Designing an antibody Fv against Helicobacter pylori jhp_0960

An exposed phenylalanine stands out on the strands of the UPF0150 protein jhp_0960 from Helicobacter pylori. Beside these strands runs a helix that mixes acidic and hydrophobic side chains.

Target sequence: MLINAVIEKDENGYFAFVPFLKGCVSQGKSYEEALRNIKEAIELYLGDLEADELAFLSKKNSVIAPIEIAFA

Starting Fv: VH: EVQLVQSGAEVKKPGSSVKVSCKASGYLFKFDFISWVRQAPGQGLEWMGVILPFFDLPNYAQKFQGRVTITADESTSTAYMELSSLRSEDTAVYYCARLKSGYGFALDYWGQGTLVTVSS VL: NFMLTQPHSVSESPGKTVTISCTRSSGKGGGSKVQWYQQRPGSAPTTVIYEDSKRASGVPDRFSGSIDSSSNSASLTISGLKTEDEADYYCQSAKPSELLIVFGGGTKLTVL

Predicted starting complex, target first:
């Protein structure tokens, strides 16, 4: 199962969150740390779900689409 | 180093409200949950609620729903817990603690505690 | 939601081994992790075990945590018991999808 995470950087580190999983977040001092930590958070979140909830998530089709905007 | 420093002890009358602050330092405040836990004299730990400052996303224990408000101010790295309609049973030490979602929802750093006494 | 049940108290002699149980009521959400906290009188709790069996920094290896999925329970085991281990111990778990935290009722450990 593939789950999409968003990783953002600011001056103090990296923040990761999962748009489809409310409250599934993590952080790290590096991209690799944040990525490792969000994977663990996802695993804990999914382990809390019932089998039908997991089946529903596994059937979702989602894409990440970069949208180019002509913005002056 | 991570620190959570709470406001000082308070004495309140029944029916009033209390607002306890928790100032965080040494980590990325907006990116980790702050949880509030209380402990009445001689009693166990009682979870009250949690907030994730980044999303302004609070959640409350059912027992406190309607009486507790948990907020966060990112500009000051400070979380607040307000408990209203105080009763003598609300006399307790109130703790804030950092909750790490990627660590099994462990409370890895705790504030020093704030004693709130409710008496007439 | 669920509850975590701990014995009210346990006691044992110095040098011996004690086990404190933590039983989850009816068994949904089998992915939740269990933490253990030590609290001495007048102090804030401190973490001893997180994620079922991982020791927090500075915690002696005579403290160990384990899970028994068949009985829906967790255990904190303290071997080589010392008088400074006398404290209250709490287990804690969560439902991450609901942002819900649950504590056990606490166990007073007496070292005789």
């Amino acid at each position: 199962m593939l789950i999409n995470a968003v990783i953002e950087k600011d001056e103090n580190g990296y923040f990761a969150f999962v748009p489809f999983l409310k409250g599934c977040v993590s952080q790290g001092k590096s991209y690799e740390e944040a990525l490792r930590n969000i994977k663990e958070a996802i695993e804990l979140y999914l382990g809390d779900l019932e089998a039908d909830e997991l089946a529903f998530l596994s059937k979702k089709n989602s894409v990440i689409a970069p949208i180019e905007i002509a913005f002056a | 180093e991570v620190q959570l420093v709470q406001s000082g002890a308070e004495v309140k009358k029944p029916g009033s409200s209390v607002k306890v602050s928790c100032k965080a330092s040494g980590y990325l405040f907006k990116f980790d949950f702050i949880s509030w836990v209380r402990q009445a004299p001689g009693q166990g730990l009682e979870w009250m609620g949690v907030i994730l400052p980044f999303f302004d996303l609070p959640n409350y224990a059912q027992k406190f729903q309607g009486r507790v408000t948990i907020t966060a101010d990112e500009s000051t790295s400070t979380a607040y817990m307000e408990l209203s309609s105080l009763r003598s049973e609300d006399t307790a030490v109130y703790y804030c603690a950092r909750l790490k979602s990627g660590y099994g929802f462990a409370l890895d750093y705790w504030g020093q505690g704030t004693l709130v006494t409710v008496s007439s | 939601n669920f509850m975590l049940t701990q014995p009210h108290s346990v006691s044992e002699s110095p040098g011996k081994t004690v086990t404190i149980s933590c039983t989850r009521s009816s068994g949904k959400g089998g992915g939740s992790k269990v933490q253990w906290y030590q609290q001495r009188p007048g102090s804030a709790p401190t973490t001893v075990i997180y994620e079922d069996s991982k020791r927090a920094s500075g915690v002696p290896d005579r403290f160990s945590g384990s899970i028994d999925s068949s009985s829906n329970s967790a255990s904190l085991t303290i071997s080589g018991l010392k008088t400074e281990d006398e404290a209250d111990y709490y287990c804690q778990s969560a439902k991450p999808s609901e942002l819900l935290i649950v504590f056990g009722g606490g166990t007073k450990l007496t070292v005789l």

Every structure and outcome here is computed, and none rests on a binding measurement. Binder residues carry HC or LC for heavy or light chain, and unlabelled residues are the target's. Numbering is sequential along each chain. Each round modifies the best design so far, called the parent sequence, and only a predicted gain replaces it.

Round 1. What does HC D32Q with LC K33P do?

Prediction: Binding is about as likely as before. In CDR-H1, HC Q32 hydrogen bonds to Q27 as the aspartate does, and in CDR-L1, LC P33 takes over the lysine's contact with L44.

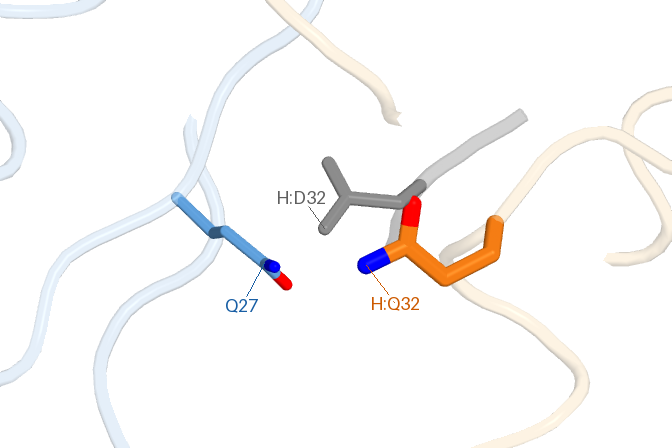
HC D32Q beside Q27, with the old side chain gray, the new one orange and target residues blue. Dashes in these pictures mark polar contacts in a single prediction; the text goes by what most predictions agree on, which may be fewer bonds.

Round 2. How does HC F54W with LC G31L/S32K fare?

Prediction: There is no clear gain or loss. HC F54 in CDR-H2 rests against F15 in the parent sequence, but the variant cannot be placed reliably, so its contacts offer no explanation.

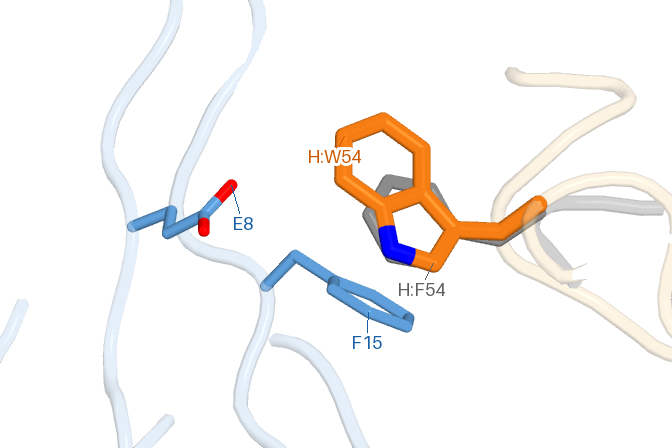
HC F54W near E8 and F15.

Round 3. What follows from HC L28T with LC K33Y?

Prediction: The design is more likely to bind, by the model, and both changes carry forward. HC T28 still touches N12, and LC Y33 still touches L44. Threonine may suit the polar asparagine, and a ring the leucine, but neither change is tested alone.

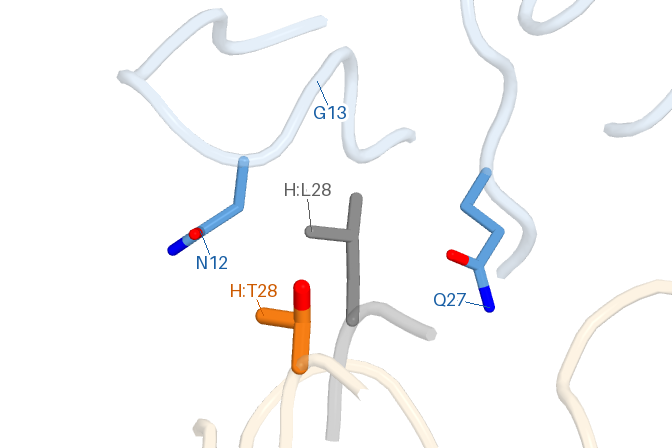
HC L28T near N12, G13 and Q27.

Round 4. What about HC G104H with LC G31R/Y33K?

Prediction: The model rates it level with the parent sequence. HC H104 in CDR-H3 adds a hydrogen bond to E40, while LC K33 loses the tyrosine's L44 contact and LC R31 finds no steady partner. These effects may cancel.

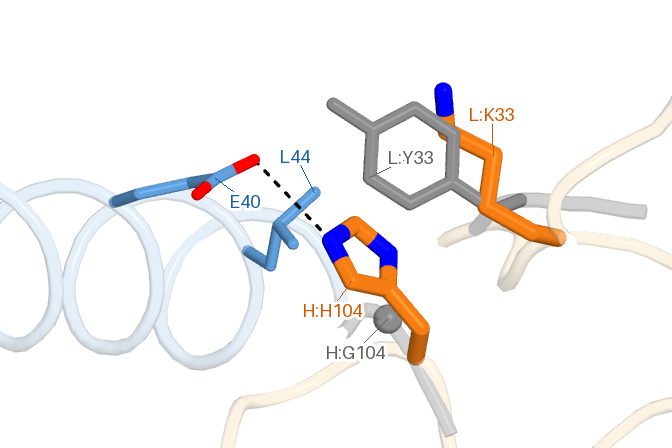
HC G104H and LC Y33K with E40 and L44.

Round 5. What does HC F31H/F54Y/Y103R do?

Prediction: This is a predicted gain, and it becomes the parent sequence. HC H31 and HC Y54 keep rings against F15 while adding hydrogen bonds, the histidine to D10 and Q27, the tyrosine to E8. HC R103 forms a salt bridge with E40, where the old tyrosine has no steady contact. Together they plausibly complement the site's acidic groups better.

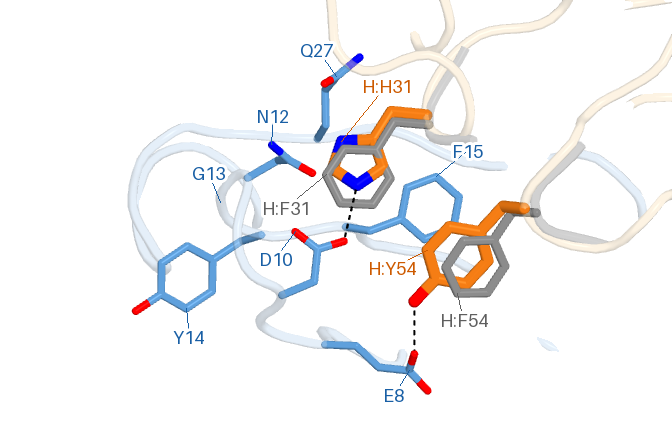
HC F31H/F54Y among E8, D10, F15 and Q27.

Round 6. How does HC Y54M with LC G30N compare?

Prediction: The modelled chance of binding holds steady. Methionine keeps the F15 contact but lacks a hydroxyl for E8. LC N30 trades the glycine's backbone hydrogen bond with G47 for a bond to D48.

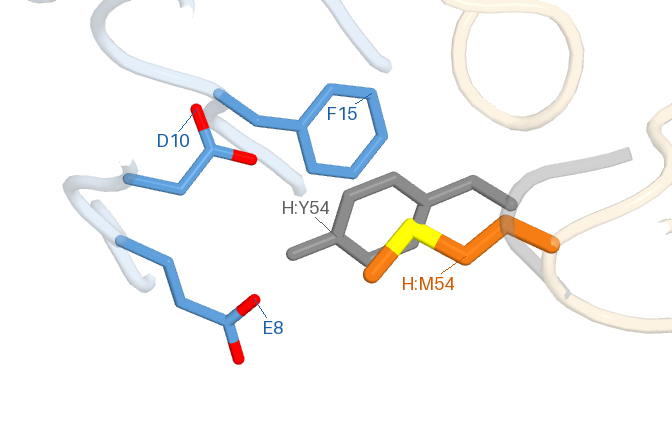
HC Y54M near E8, D10 and F15.

Round 7. What comes of HC K30R/D32N with LC G31M?

Prediction: Little changes in the model. HC R30 preserves the salt bridge with D10, and HC N32 the hydrogen bond to Q27, as similar side chains often do. LC M31, like the glycine, makes no lasting contact.

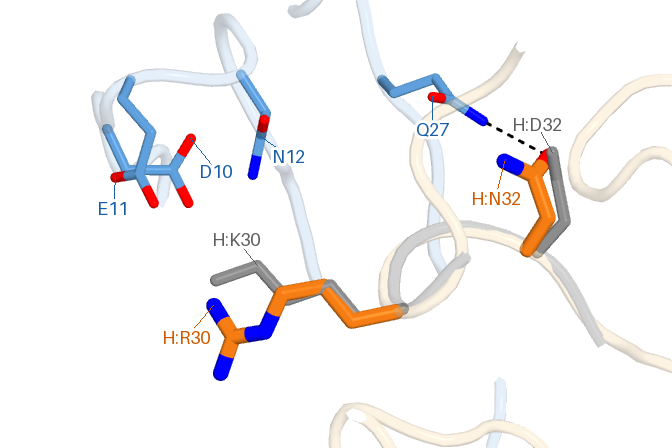
HC K30R/D32N with D10, N12 and Q27.

Round 8. What is the effect of HC K100Q/R103S with LC G30S?

Prediction: The design is about equally likely to bind. HC S103 replaces the E40 salt bridge with a hydrogen bond and touches L44, which may compensate. HC position 100 has little contact either way, and the backbone bond to G47 passes from LC position 30 to LC G31.

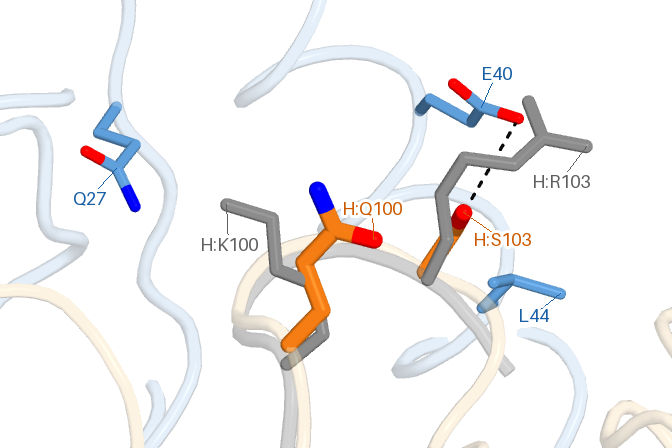
HC K100Q/R103S with Q27, E40 and L44.

Round 9. How does HC H31G with LC K95R fare?

Prediction: Neither gain nor loss is predicted. LC R95 in CDR-L3 keeps the lysine's salt bridge with D48. HC G31 gives up the histidine's hydrogen bonds and most of its F15 contact, and the contacts do not explain why this is tolerated.

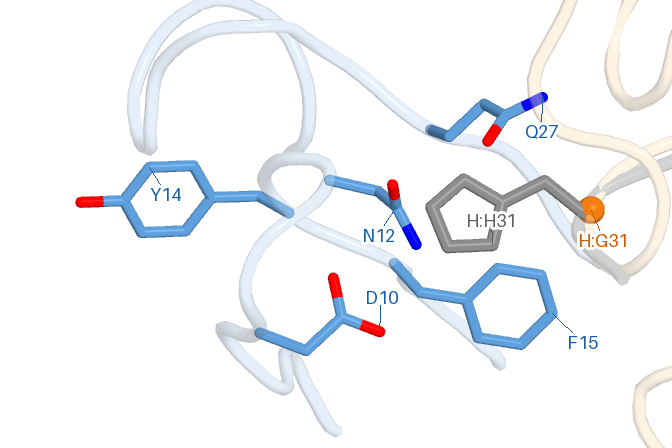
HC H31G near D10, F15 and Q27.

Round 10. What happens with HC T28L/Y54F?

Prediction: Restoring these starting residues is roughly neutral in the model. HC L28 still meets N12, and HC F54 loses the E8 hydrogen bond but lies against F15 and F17. That bond therefore seems dispensable.

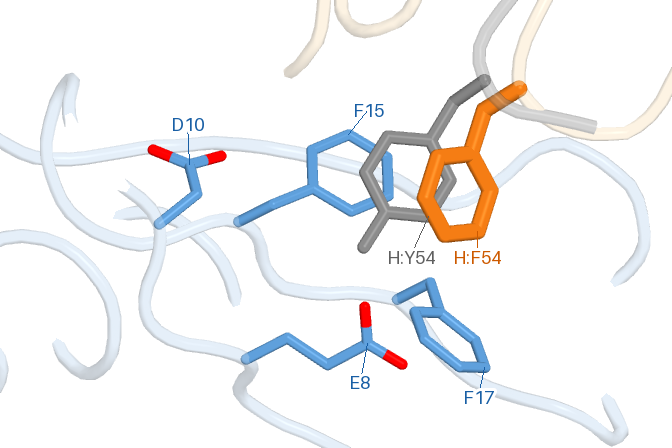
HC Y54F with E8, F15 and F17.

Round 11. What does HC G102M with LC K95R do?

Prediction: The likelihood of binding stays about level. HC M102 exchanges the glycine's backbone bond with V25 for contact with N37 and E40, perhaps offsetting the salt bridge that HC R103 loses. LC R95 again pairs with D48.

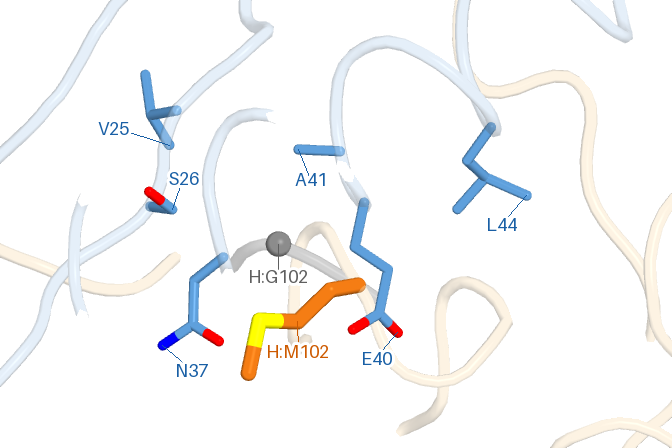
HC G102M among V25, N37 and E40.

Round 12. What about HC Y54N with LC G31W/P96V?

Prediction: The design is probably less likely to bind, by the model. HC N54 touches F15 but loses the E8 bond, and LC W31 finds no steady partner. LC V96 adds contact with Y45 and a backbone bond to D48, yet the salt bridges from HC R103 to E40 and LC K95 to D48 disappear, which may contribute.

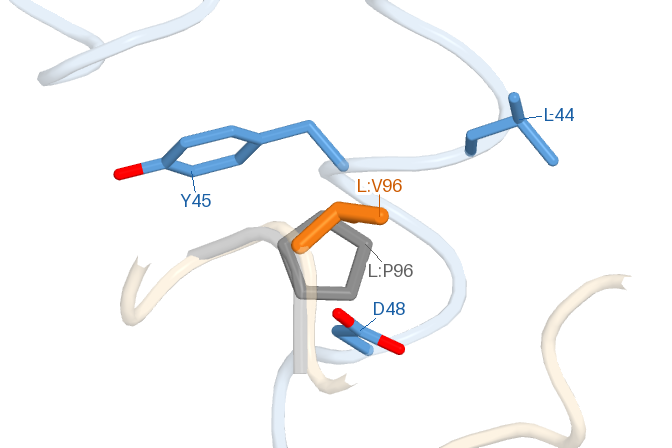
LC P96V beside L44, Y45 and D48.

Round 13. How does HC F33Y with LC P96V compare?

Prediction: A predicted loss is probable here too. HC Y33 stays on V25 and hydrogen bonds to the G23 backbone instead of packing there. LC V96 again adds a backbone bond to D48 as LC K95 loses its salt bridge. Both rounds share the valine, hinting that proline usefully shapes CDR-L3, though neither isolates it.

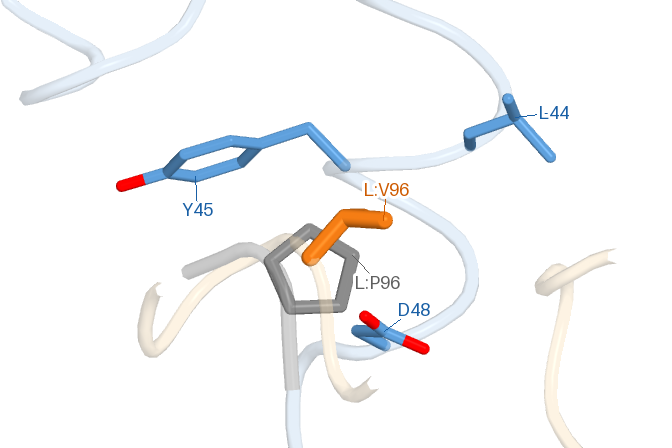
LC P96V with L44, Y45 and D48.

Round 14. What follows from HC D32Y with LC S32R?

Prediction: The predicted gain is large, and both changes enter the parent sequence. HC Y32 lies against Q27 in place of the aspartate's hydrogen bond. LC R32, unlike the serine, reaches D48 and takes over the salt bridge from LC K95. Removing a negative charge and adding a positive one may suit this acidic site, but the credit cannot be divided.

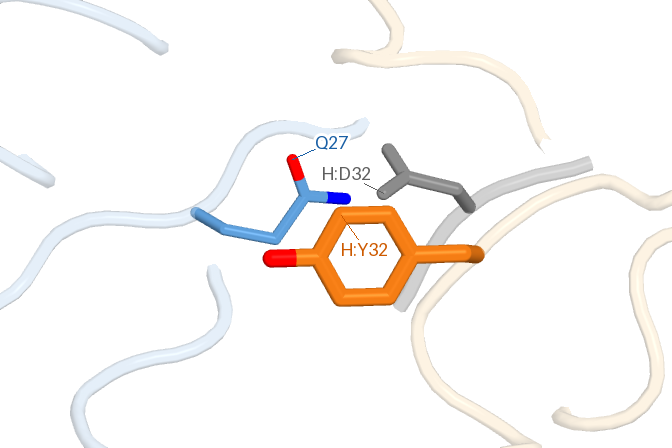
HC D32Y beside Q27.

Round 15. What comes of HC R103Y with LC S97K?

Prediction: The model sees little difference. HC Y103 leaves the arginine's partners N37, E40 and A41 for L44, Y45 and D48. LC K97 loses the serine's hydrogen bonds to D48 but forms a salt bridge with E53. One set of contacts apparently substitutes for another.

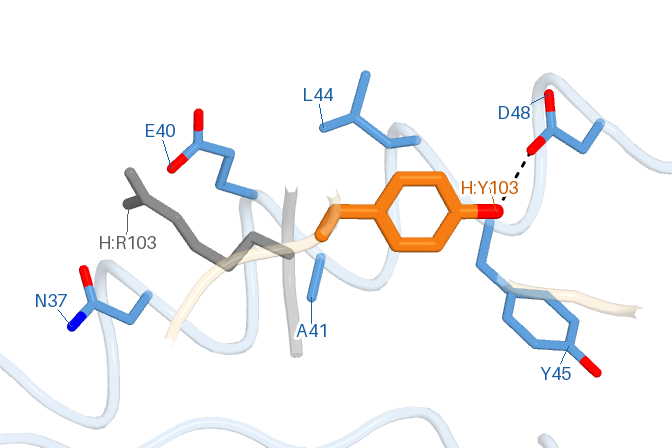
HC R103Y with N37, E40, L44, Y45 and D48.

Round 16. What is the effect of HC F33H with LC S97Y?

Prediction: By the model, this design is far less likely to bind. HC H33 only grazes G23 and V25, which the phenylalanine covers, and HC L52 also leaves V25. LC Y97 keeps the backbone bond to D48 but loses the serine's side-chain bond. Uncovering the hydrophobic patch is a plausible cause, though either change could be responsible.

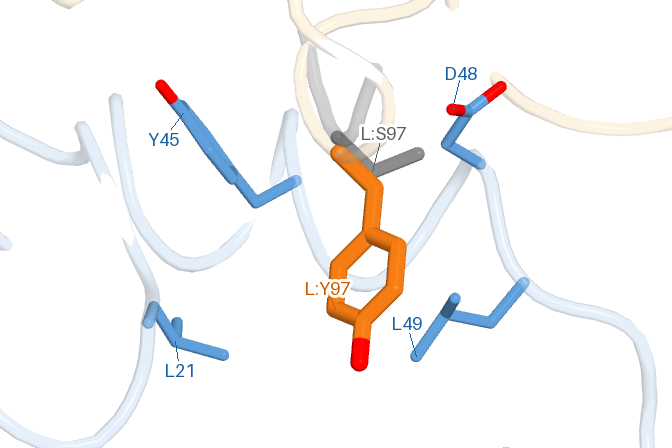
LC S97Y near Y45, D48 and L49.

Round 17. How does HC H31Y/R103S fare?

Prediction: The result is a predicted loss. HC Y31 keeps the histidine's contacts with F15 and Q27, but HC S103 loses the arginine's hold on N37, E40 and A41. Serine still reaches the helix in round 8, as tyrosine does in round 15, so losing helix contact may matter more than losing the charge.

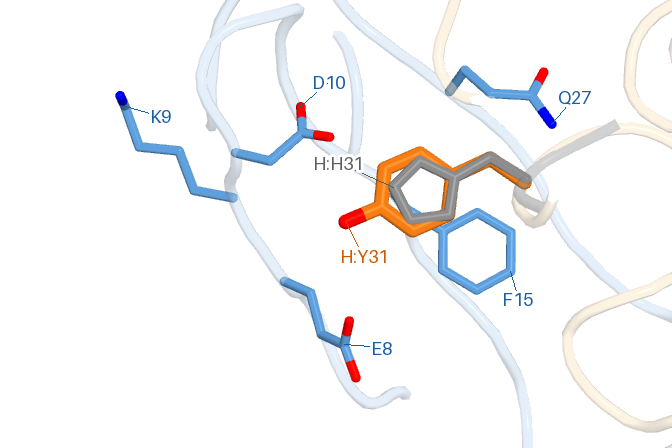
HC H31Y near D10, F15 and Q27.

Round 18. What does HC Y54F/S101G do?

Prediction: Binding is expected to be about as likely. HC F54 gives up E8 but stays on F15 and F17, echoing round 10. HC position 101 only brushes the target with either residue.

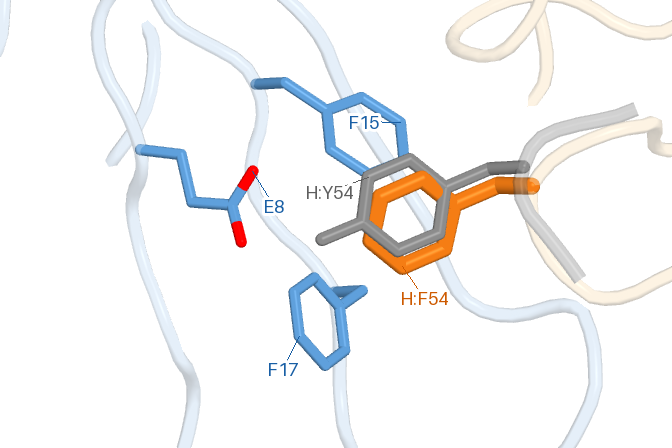
HC Y54F beside E8, F15 and F17.

Round 19. What happens with HC S101L and LC L99T?

Prediction: There is a slight predicted loss. HC L101 adds bulk without gaining real packing, and LC T99 loses the leucine's faint contact with K22 and G23. Such marginal contacts give no firm explanation.

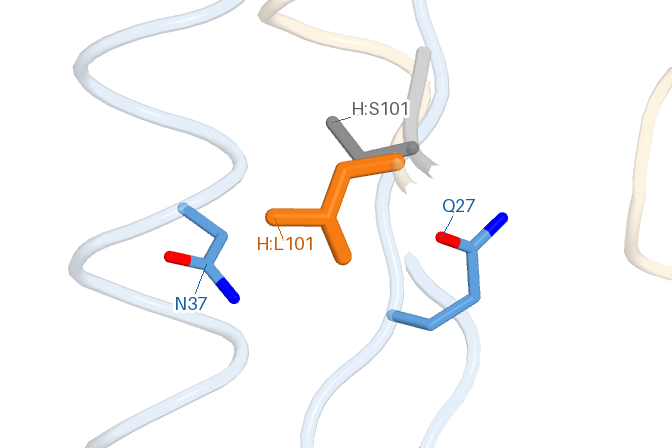
HC S101L near Q27 and N37.

The best design overall comes from round 14 and is far more likely to bind than the start, by the model. It carries HC L28T/F31H/D32Y/F54Y/Y103R and LC S32R/K33Y, and its interface is predicted with confidence.

Final Fv: VH: EVQLVQSGAEVKKPGSSVKVSCKASGYTFKHYFISWVRQAPGQGLEWMGVILPYFDLPNYAQKFQGRVTITADESTSTAYMELSSLRSEDTAVYYCARLKSGRGFALDYWGQGTLVTVSS VL: NFMLTQPHSVSESPGKTVTISCTRSSGKGGGRYVQWYQQRPGSAPTTVIYEDSKRASGVPDRFSGSIDSSSNSASLTISGLKTEDEADYYCQSAKPSELLIVFGGGTKLTVL

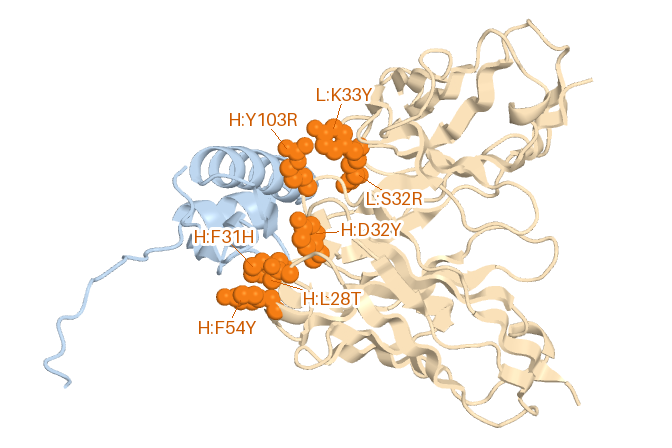
The final complex, with the target pale blue, the binder pale orange and side chains that differ from the start as orange spheres.

On the target's strands, the predictions favor a largely aromatic cover: HC F33 and HC L52 over V25, HC H31, HC Y54 and HC F55 around F15 and F17, and HC Y32 against Q27. HC positions 31 and 54 tolerate several side chains, and the hydrogen bond to E8 appears optional.

Along the helix, they favor positive or hydrogen-bonding partners for the acids: HC R103 and LC Y33 at E40, and LC R32 and LC S97 at D48. The largest predicted gain comes from HC Y32 and LC R32 together.

The predictions argue against histidine at HC position 33 combined with tyrosine at LC position 97, against leaving HC position 103 out of touch with the helix, and more tentatively against valine in place of LC P96. Each of these cautions rests on changes made in combination.